Side-chain replacements in a minibinder for a phage tail assembly protein

The target was a phage tail assembly protein from Sphingomonas, or possibly one domain of it.

Target sequence: MTEAKNTETITLEEDAATEDGQVLLPKGTVITLRRPRGGALRGANLGGLVRMEYDQIAMVAPRITTPPLVPHIFAALDPADVTQIAGEIANFLLTSAAREALFQRG

Starting binder sequence: MSEQARRAIRNAALAYLFGRSDRLEEILTRMLRRNPEAIREVRELAEEARPDSRAARSLLRILDRIERESQ

Here is the predicted structure of the unmutated complex.
């Protein structure tokens, strides 16, 4: 099956750890992100996702990641890793939304 | 600079070009200050945007500012 890329990966650059130092996911863990479809976007604000707004990214990331970045794990991520995840989500949406809204009418 | 960091910068620059915001400007500025070698790539990306893009012009001004501050 040949189609636009449906997954991306990031490698955690820092441990995902609680404030008291418990490591939930170690540095070096590979996170696979799947291109979000309508169900994964339920309740989310697309503009907020494209602008990489934290609360929107935190809502969607658990739905599209392997291992799933469930809320207490997502809250433990280093800000640099959150930024990388947010950028990949925004990138999935910009490519699809821009073409459908601005260029592709079929 | 790692390839992952390069990709993160490109993703933020593309998001900025689609829908400018103060938050994306802040994110990009921090990333480019830490990784000034990426400025050229972001500039090339902005120059590939359509000629009348206000976001591209704004991004080019951000890059010029960062380069001035580093001199």
């Amino acid at each position: 099956m040949t189609e636009a890329k449906n997954t991306e990966t990031i490698t955690l650059e820092e441990d995902a750890a609680t404030e008291d130092g418990q490591v939930l996911l170690p540095k070096g863990t590979v996170i696979t992100l799947r291109r979000p479809r309508g169900g994964a976007l339920r309740g989310a604000n697309l503009g907020g996702l494209v602008r990489m707004e934290y609360d929107q990214i935190a809502m969607v990331a658990p739905r599209i990641t392997t291992p799933p970045l469930v809320p207490h794990i997502f809250a433990a991520l280093d800000p640099a890793d959150v930024t990388q995840i947010a950028g990949e989500i925004a990138n999935f949406l910009l490519t699809s939304a821009a073409r459908e809204a601005l260029f592709q009418r079929g | 600079m790692s390839e992952q960091a390069r990709r993160a910068i490109r993703n933020a620059a593309l998001a900025y070009l689609f829908g400018r915001s103060d938050r994306l400007e802040e994110i990009l500025t921090r990333m480019l200050r830490r990784n000034p070698e990426a400025i050229r790539e972001v500039r090339e990306l902005a120059e590939e945007a359509r000629p009348d893009s206000r976001a591209a012009r704004s991004l080019l001004r951000i890059l010029d500012r960062i380069e001035r501050e580093s001199q």

All structures and outcomes described here were predicted by computation, and none was measured in an experiment.

The first design made the replacement L24P in the binder's second helix, where leucine rested against target residues R51 and M52. The change was expected to reduce affinity greatly, and the starting binder remained the running best. No reliable binding arrangement emerged. Proline probably both removed a useful hydrophobic contact and disturbed the helix.

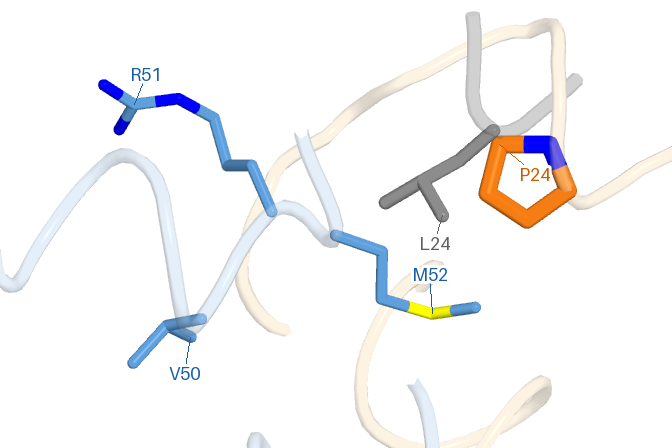
L24P is shown near target V50, R51 and M52, with the old side chain in gray, the new one in orange and the target's residues in blue. In every panel, a dashed line is a polar contact in that particular model; a bond that most other predictions lack is treated as absent in the text.

R20P changed the loop between the binder's first two helices, at an arginine with no persistent target contact. This design was expected to enhance affinity and became the running best. Proline made no lasting contact either, so the interface did not explain the gain. Its ring restricts the backbone and may have steadied the loop in a shape suited to binding.

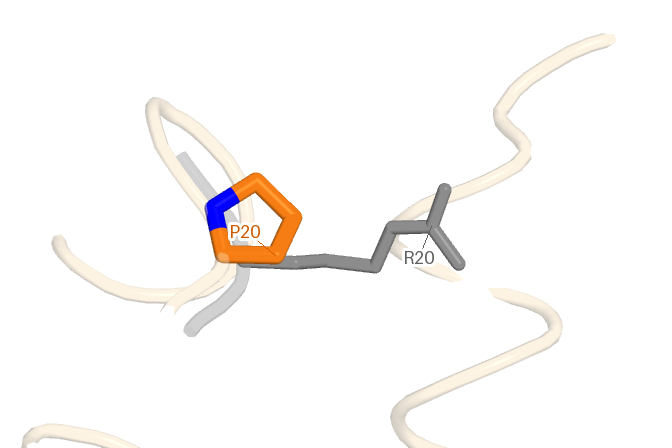
R20P is shown with no target residue near enough to be drawn.

In the same loop, with P20 now in place, S21D replaced a serine that lay against target R51. A reduction in affinity was expected, and the replacement was dropped. Aspartate only grazed R51, and binder I27 lost contact with target M52. Although a negative charge might seem to suit a neighboring arginine, it apparently fitted this loop less well than the small, neutral serine.

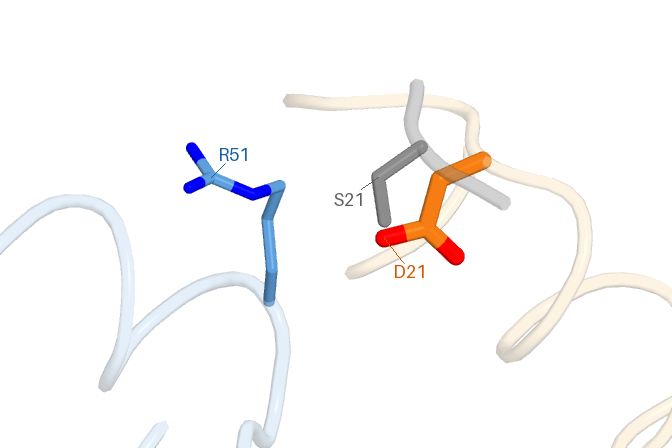
S21D is shown beside target R51.

R30F, in the second helix, replaced an arginine that only brushed target T83. Affinity was expected to stay about the same, and the running best was unchanged. Phenylalanine settled against target P79, A80 and T83, and binder I27 also reached T83. An aromatic ring plausibly suited this uncharged helical patch, but the added contacts brought no clear advantage.

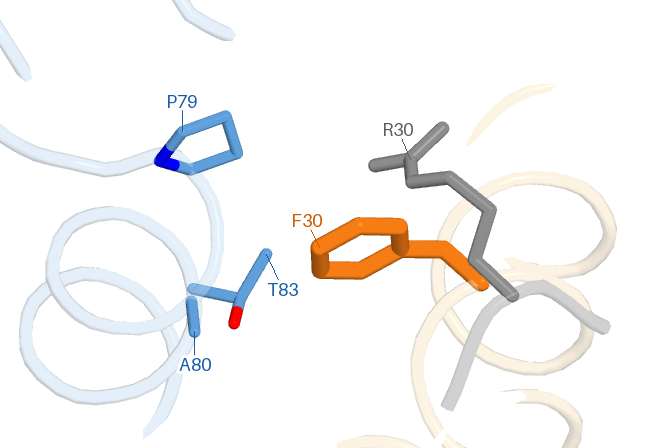
R30F is shown with target P79, A80 and T83.

At the neighboring binder position, M31Y exchanged a methionine that leaned on target T83. This was expected to reduce affinity and was not kept. Tyrosine still met T83, while binder N11 gained a hydrogen bond to the backbone of target G87 and binder A15 reached target V50. These gains left the decline unexplained, though the rigid ring may have been harder to accommodate than flexible methionine.

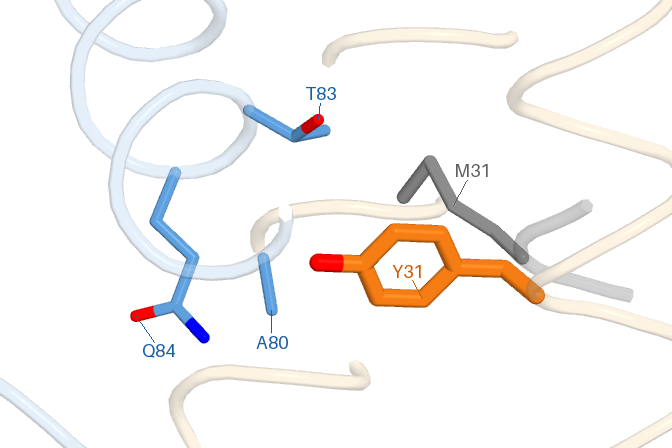
M31Y is shown with target A80, T83 and Q84.

S21E returned to the binder's loop serine and its contact with target R51. The expected result was a large reduction in affinity, so serine stayed. Glutamate formed a salt bridge with R51 but also came close to the like charge of target E53. Binder I27 lost target M52, and binder E48 lost target F103. Repulsion and a shift in the binder's seating probably outweighed the salt bridge.

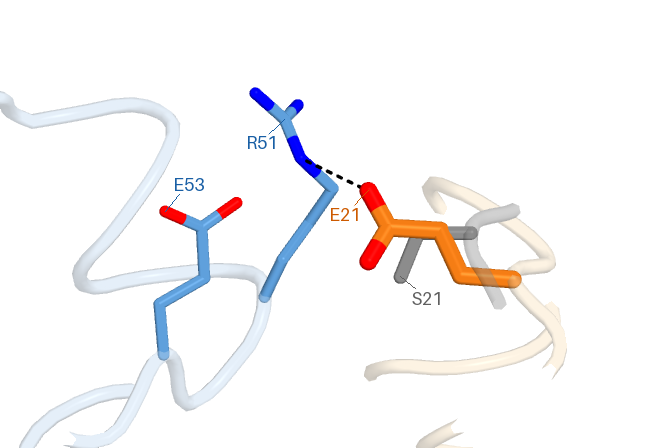
S21E is shown with target R51 and E53.

In the binder's first helix, N11 sat against target G87 and N91 and formed a hydrogen bond with target E88. Lengthening it through N11Q was expected to reduce affinity sharply, and the design was set aside. The binder could no longer be placed with confidence. Glycine lets a partner helix approach closely, and the extra methylene may have left the amide too long for that space.

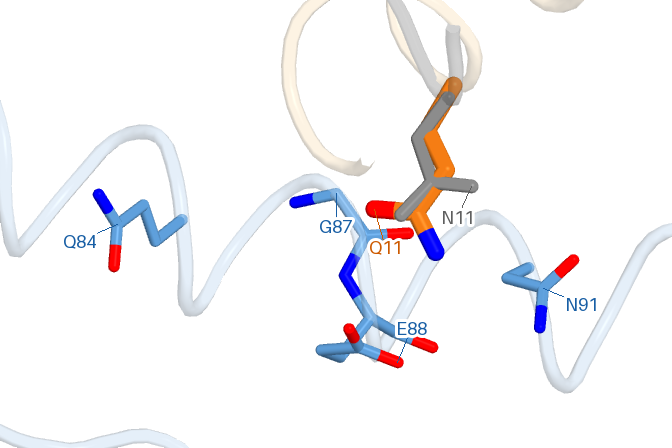
N11Q is shown with target Q84, G87, E88 and N91.

L17Y altered a first-helix leucine that made hydrophobic contact with target L102 and F103. The running best stood, because this design was expected to reduce affinity by a wide margin. Its position on the target was uncertain. Tyrosine's larger ring and polar hydroxyl may have been poorly suited to a nonpolar site that leucine already filled.

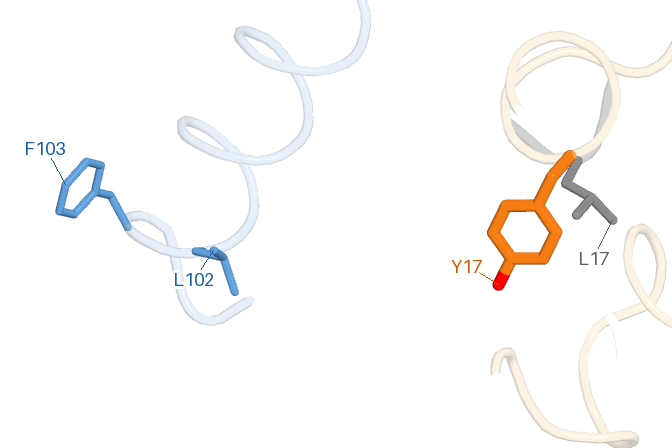
L17Y is shown with target L102 and F103.

L24M revisited the binder leucine lying against target R51 and M52. A large reduction in affinity was expected, and leucine was retained. Methionine reached both residues, but binder S21 lost R51 and binder I27 lost M52. Taken with L24P, this suggested that leucine's branched shape helped seat the surrounding residues, and that hydrophobicity alone was insufficient.

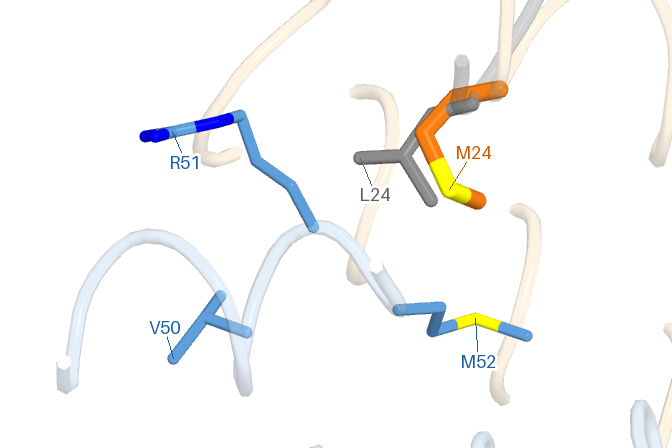
L24M is shown with target V50, R51 and M52.

Binder R23, in the second helix, formed a hydrogen bond with the backbone of target M52. Shortening it through R23A was expected to reduce affinity, and the change was not carried forward. Alanine had no stable target contact, and binder S21 also parted from target R51. The long arginine had probably tethered this end of the helix to the target's loop.

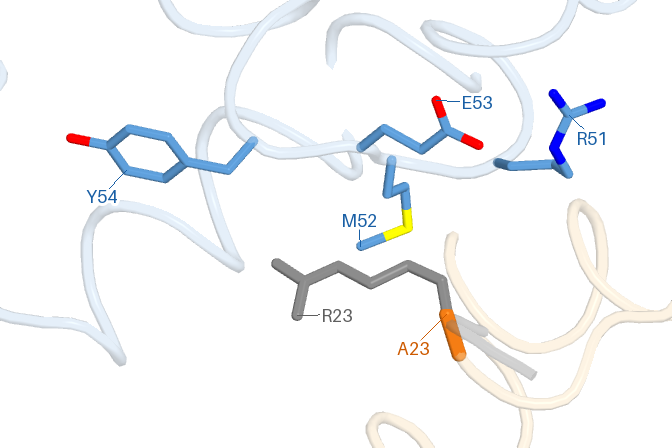
R23A is shown with target R51, M52, E53 and Y54.

F18L replaced a first-helix phenylalanine nestled among target V50, L94 and A98. Affinity was expected to be greatly reduced, which left the running best in place. Leucine kept L94 and touched target L102, but no longer reached V50 or A98. The broad aromatic ring seemed necessary to span this hydrophobic site.

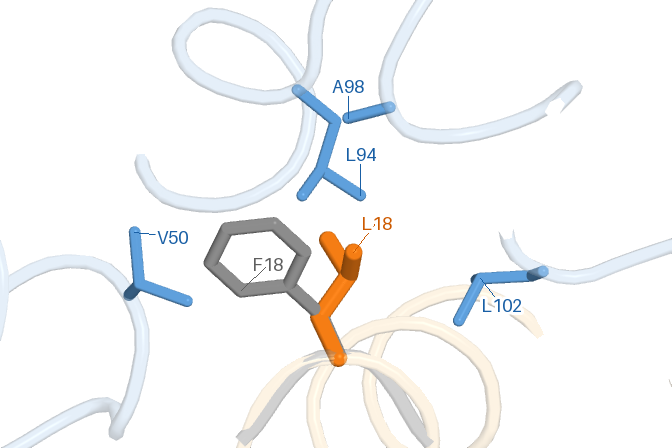
F18L is shown with target V50, L94, A98 and L102.

Earlier in that helix, binder R7 formed salt bridges with target E8 and E88 and also lay along E88. The replacement R7N was expected to reduce affinity severely and was discarded. No dependable bound structure was obtained. Short, neutral asparagine presumably lacked both the reach and the charge to link the acidic residues, one on a strand and the other on a helix.

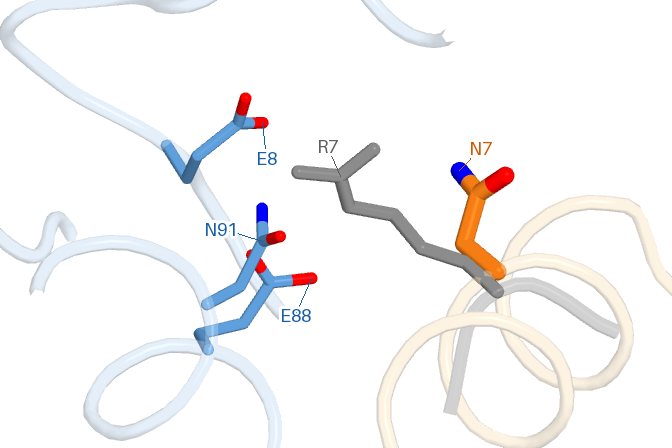
R7N is shown with target E8, E88 and N91.

A5R changed a first-helix alanine that made only glancing contact with target E13. An enhancement of affinity was expected, and this design, which also carried P20, became the running best. Arginine extended along E13 and formed a salt bridge with it. The gain probably came from pairing with an acidic loop residue that alanine had left largely unengaged.

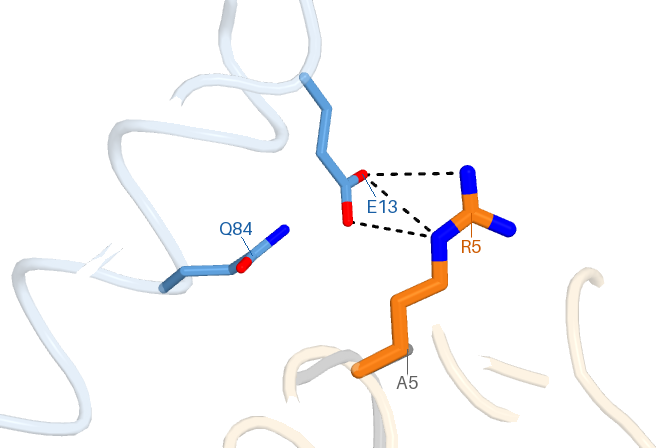
A5R is shown with target E13 and Q84.

R30W replaced the second-helix arginine, which had no consistent target contact in the running best. It was expected to enhance affinity and was carried forward with R5 and P20. Tryptophan covered target P79, A80 and T83, although binder M31 lost T83. Phenylalanine had reached the same residues without clear benefit, so the larger ring may have covered the patch more fully. The comparison was imperfect because R30F had been tried before A5R.

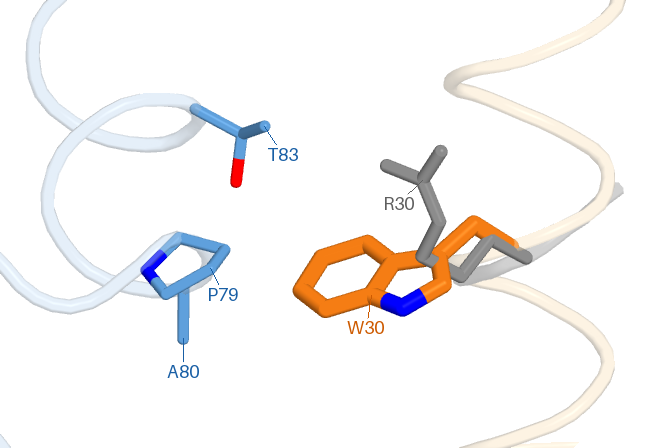
R30W is shown with target P79, A80 and T83.

A12L enlarged a first-helix alanine that scarcely reached target M52. The design was expected to reduce affinity greatly, so alanine was kept. Leucine pressed against M52, binder S2 gained a hydrogen bond to target E13, and binder Q4 gained contact with target T11. However, binder S21 lost target R51, and binder R23 and I27 both lost M52. The added bulk probably wedged the loop and second helix away from the target.

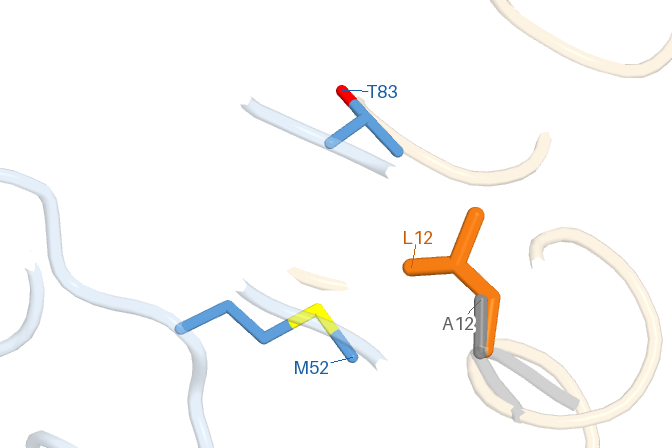
A12L is shown with target M52 and T83.

S21A removed the hydroxyl from the binder serine beside target R51. This was expected to reduce affinity, and the running best was retained. Alanine made only marginal contact with R51, and binder R23 lost its hydrogen bond to the backbone of target M52. Since aspartate and glutamate had also fared worse, serine's combination of small size and neutral polarity appeared to help position this region.

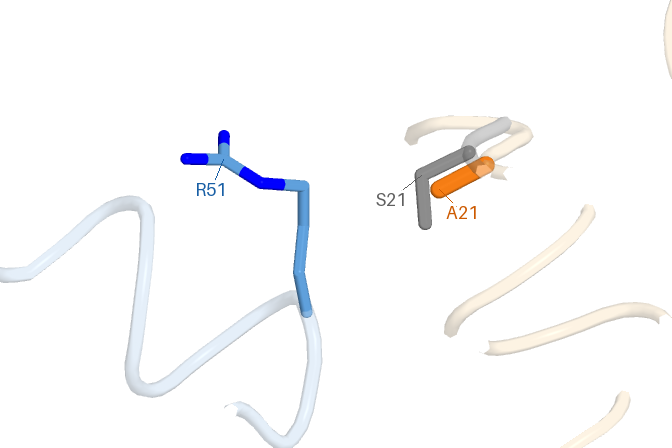
S21A is shown beside target R51.

The best design overall carried A5R, R20P and R30W. It was expected to have greatly enhanced affinity relative to the starting binder, and its interface was predicted with confidence.

Final binder sequence: MSEQRRRAIRNAALAYLFGPSDRLEEILTWMLRRNPEAIREVRELAEEARPDSRAARSLLRILDRIERESQ

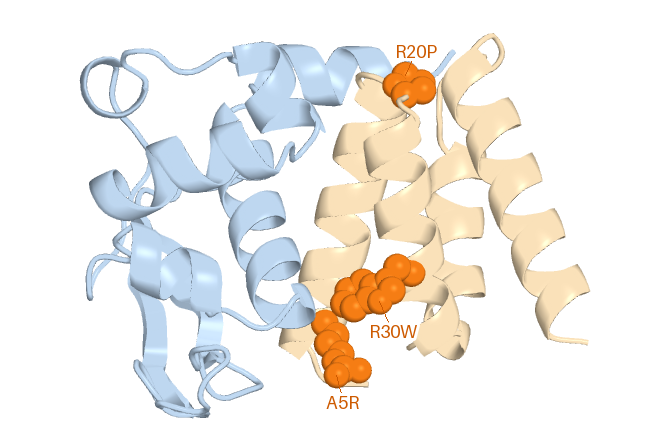
The final complex is shown with the target in pale blue, the binder in pale orange and the side chains that differ from the start as orange spheres.

The predictions favored a binder whose first helix offered long, positive side chains to the target's acidic residues, with R7 for E8 and E88 and R5 for E13. Further along, they favored a short amide at binder N11 against target G87, E88 and N91, leucine at position 17 against target L102 and F103, and an aromatic F18 across target V50, L94 and A98. Around target R51 and M52, the preferred binder residues were a small, neutral S21, a hydrogen-bonding R23 and a branched L24, with proline in the loop at position 20. Tryptophan at position 30 best suited target P79, A80 and T83.

Other modelled contacts were never tested by replacement. These included binder Q4 with target I10, T11 and Q84, binder I27 with target M52, and binder L14, L45 and E48 with target F103.

The predictions disfavored extra bulk at binder positions 11 and 12, tyrosine at 17 or 31, acidic residues or alanine at 21, proline or methionine at 24, and shorter side chains at 7, 18 and 23. On the whole, they favored retaining the closely fitted residues and making changes where the original side chain had little or no contact, provided that the binder's hold on target R51 and M52 was preserved.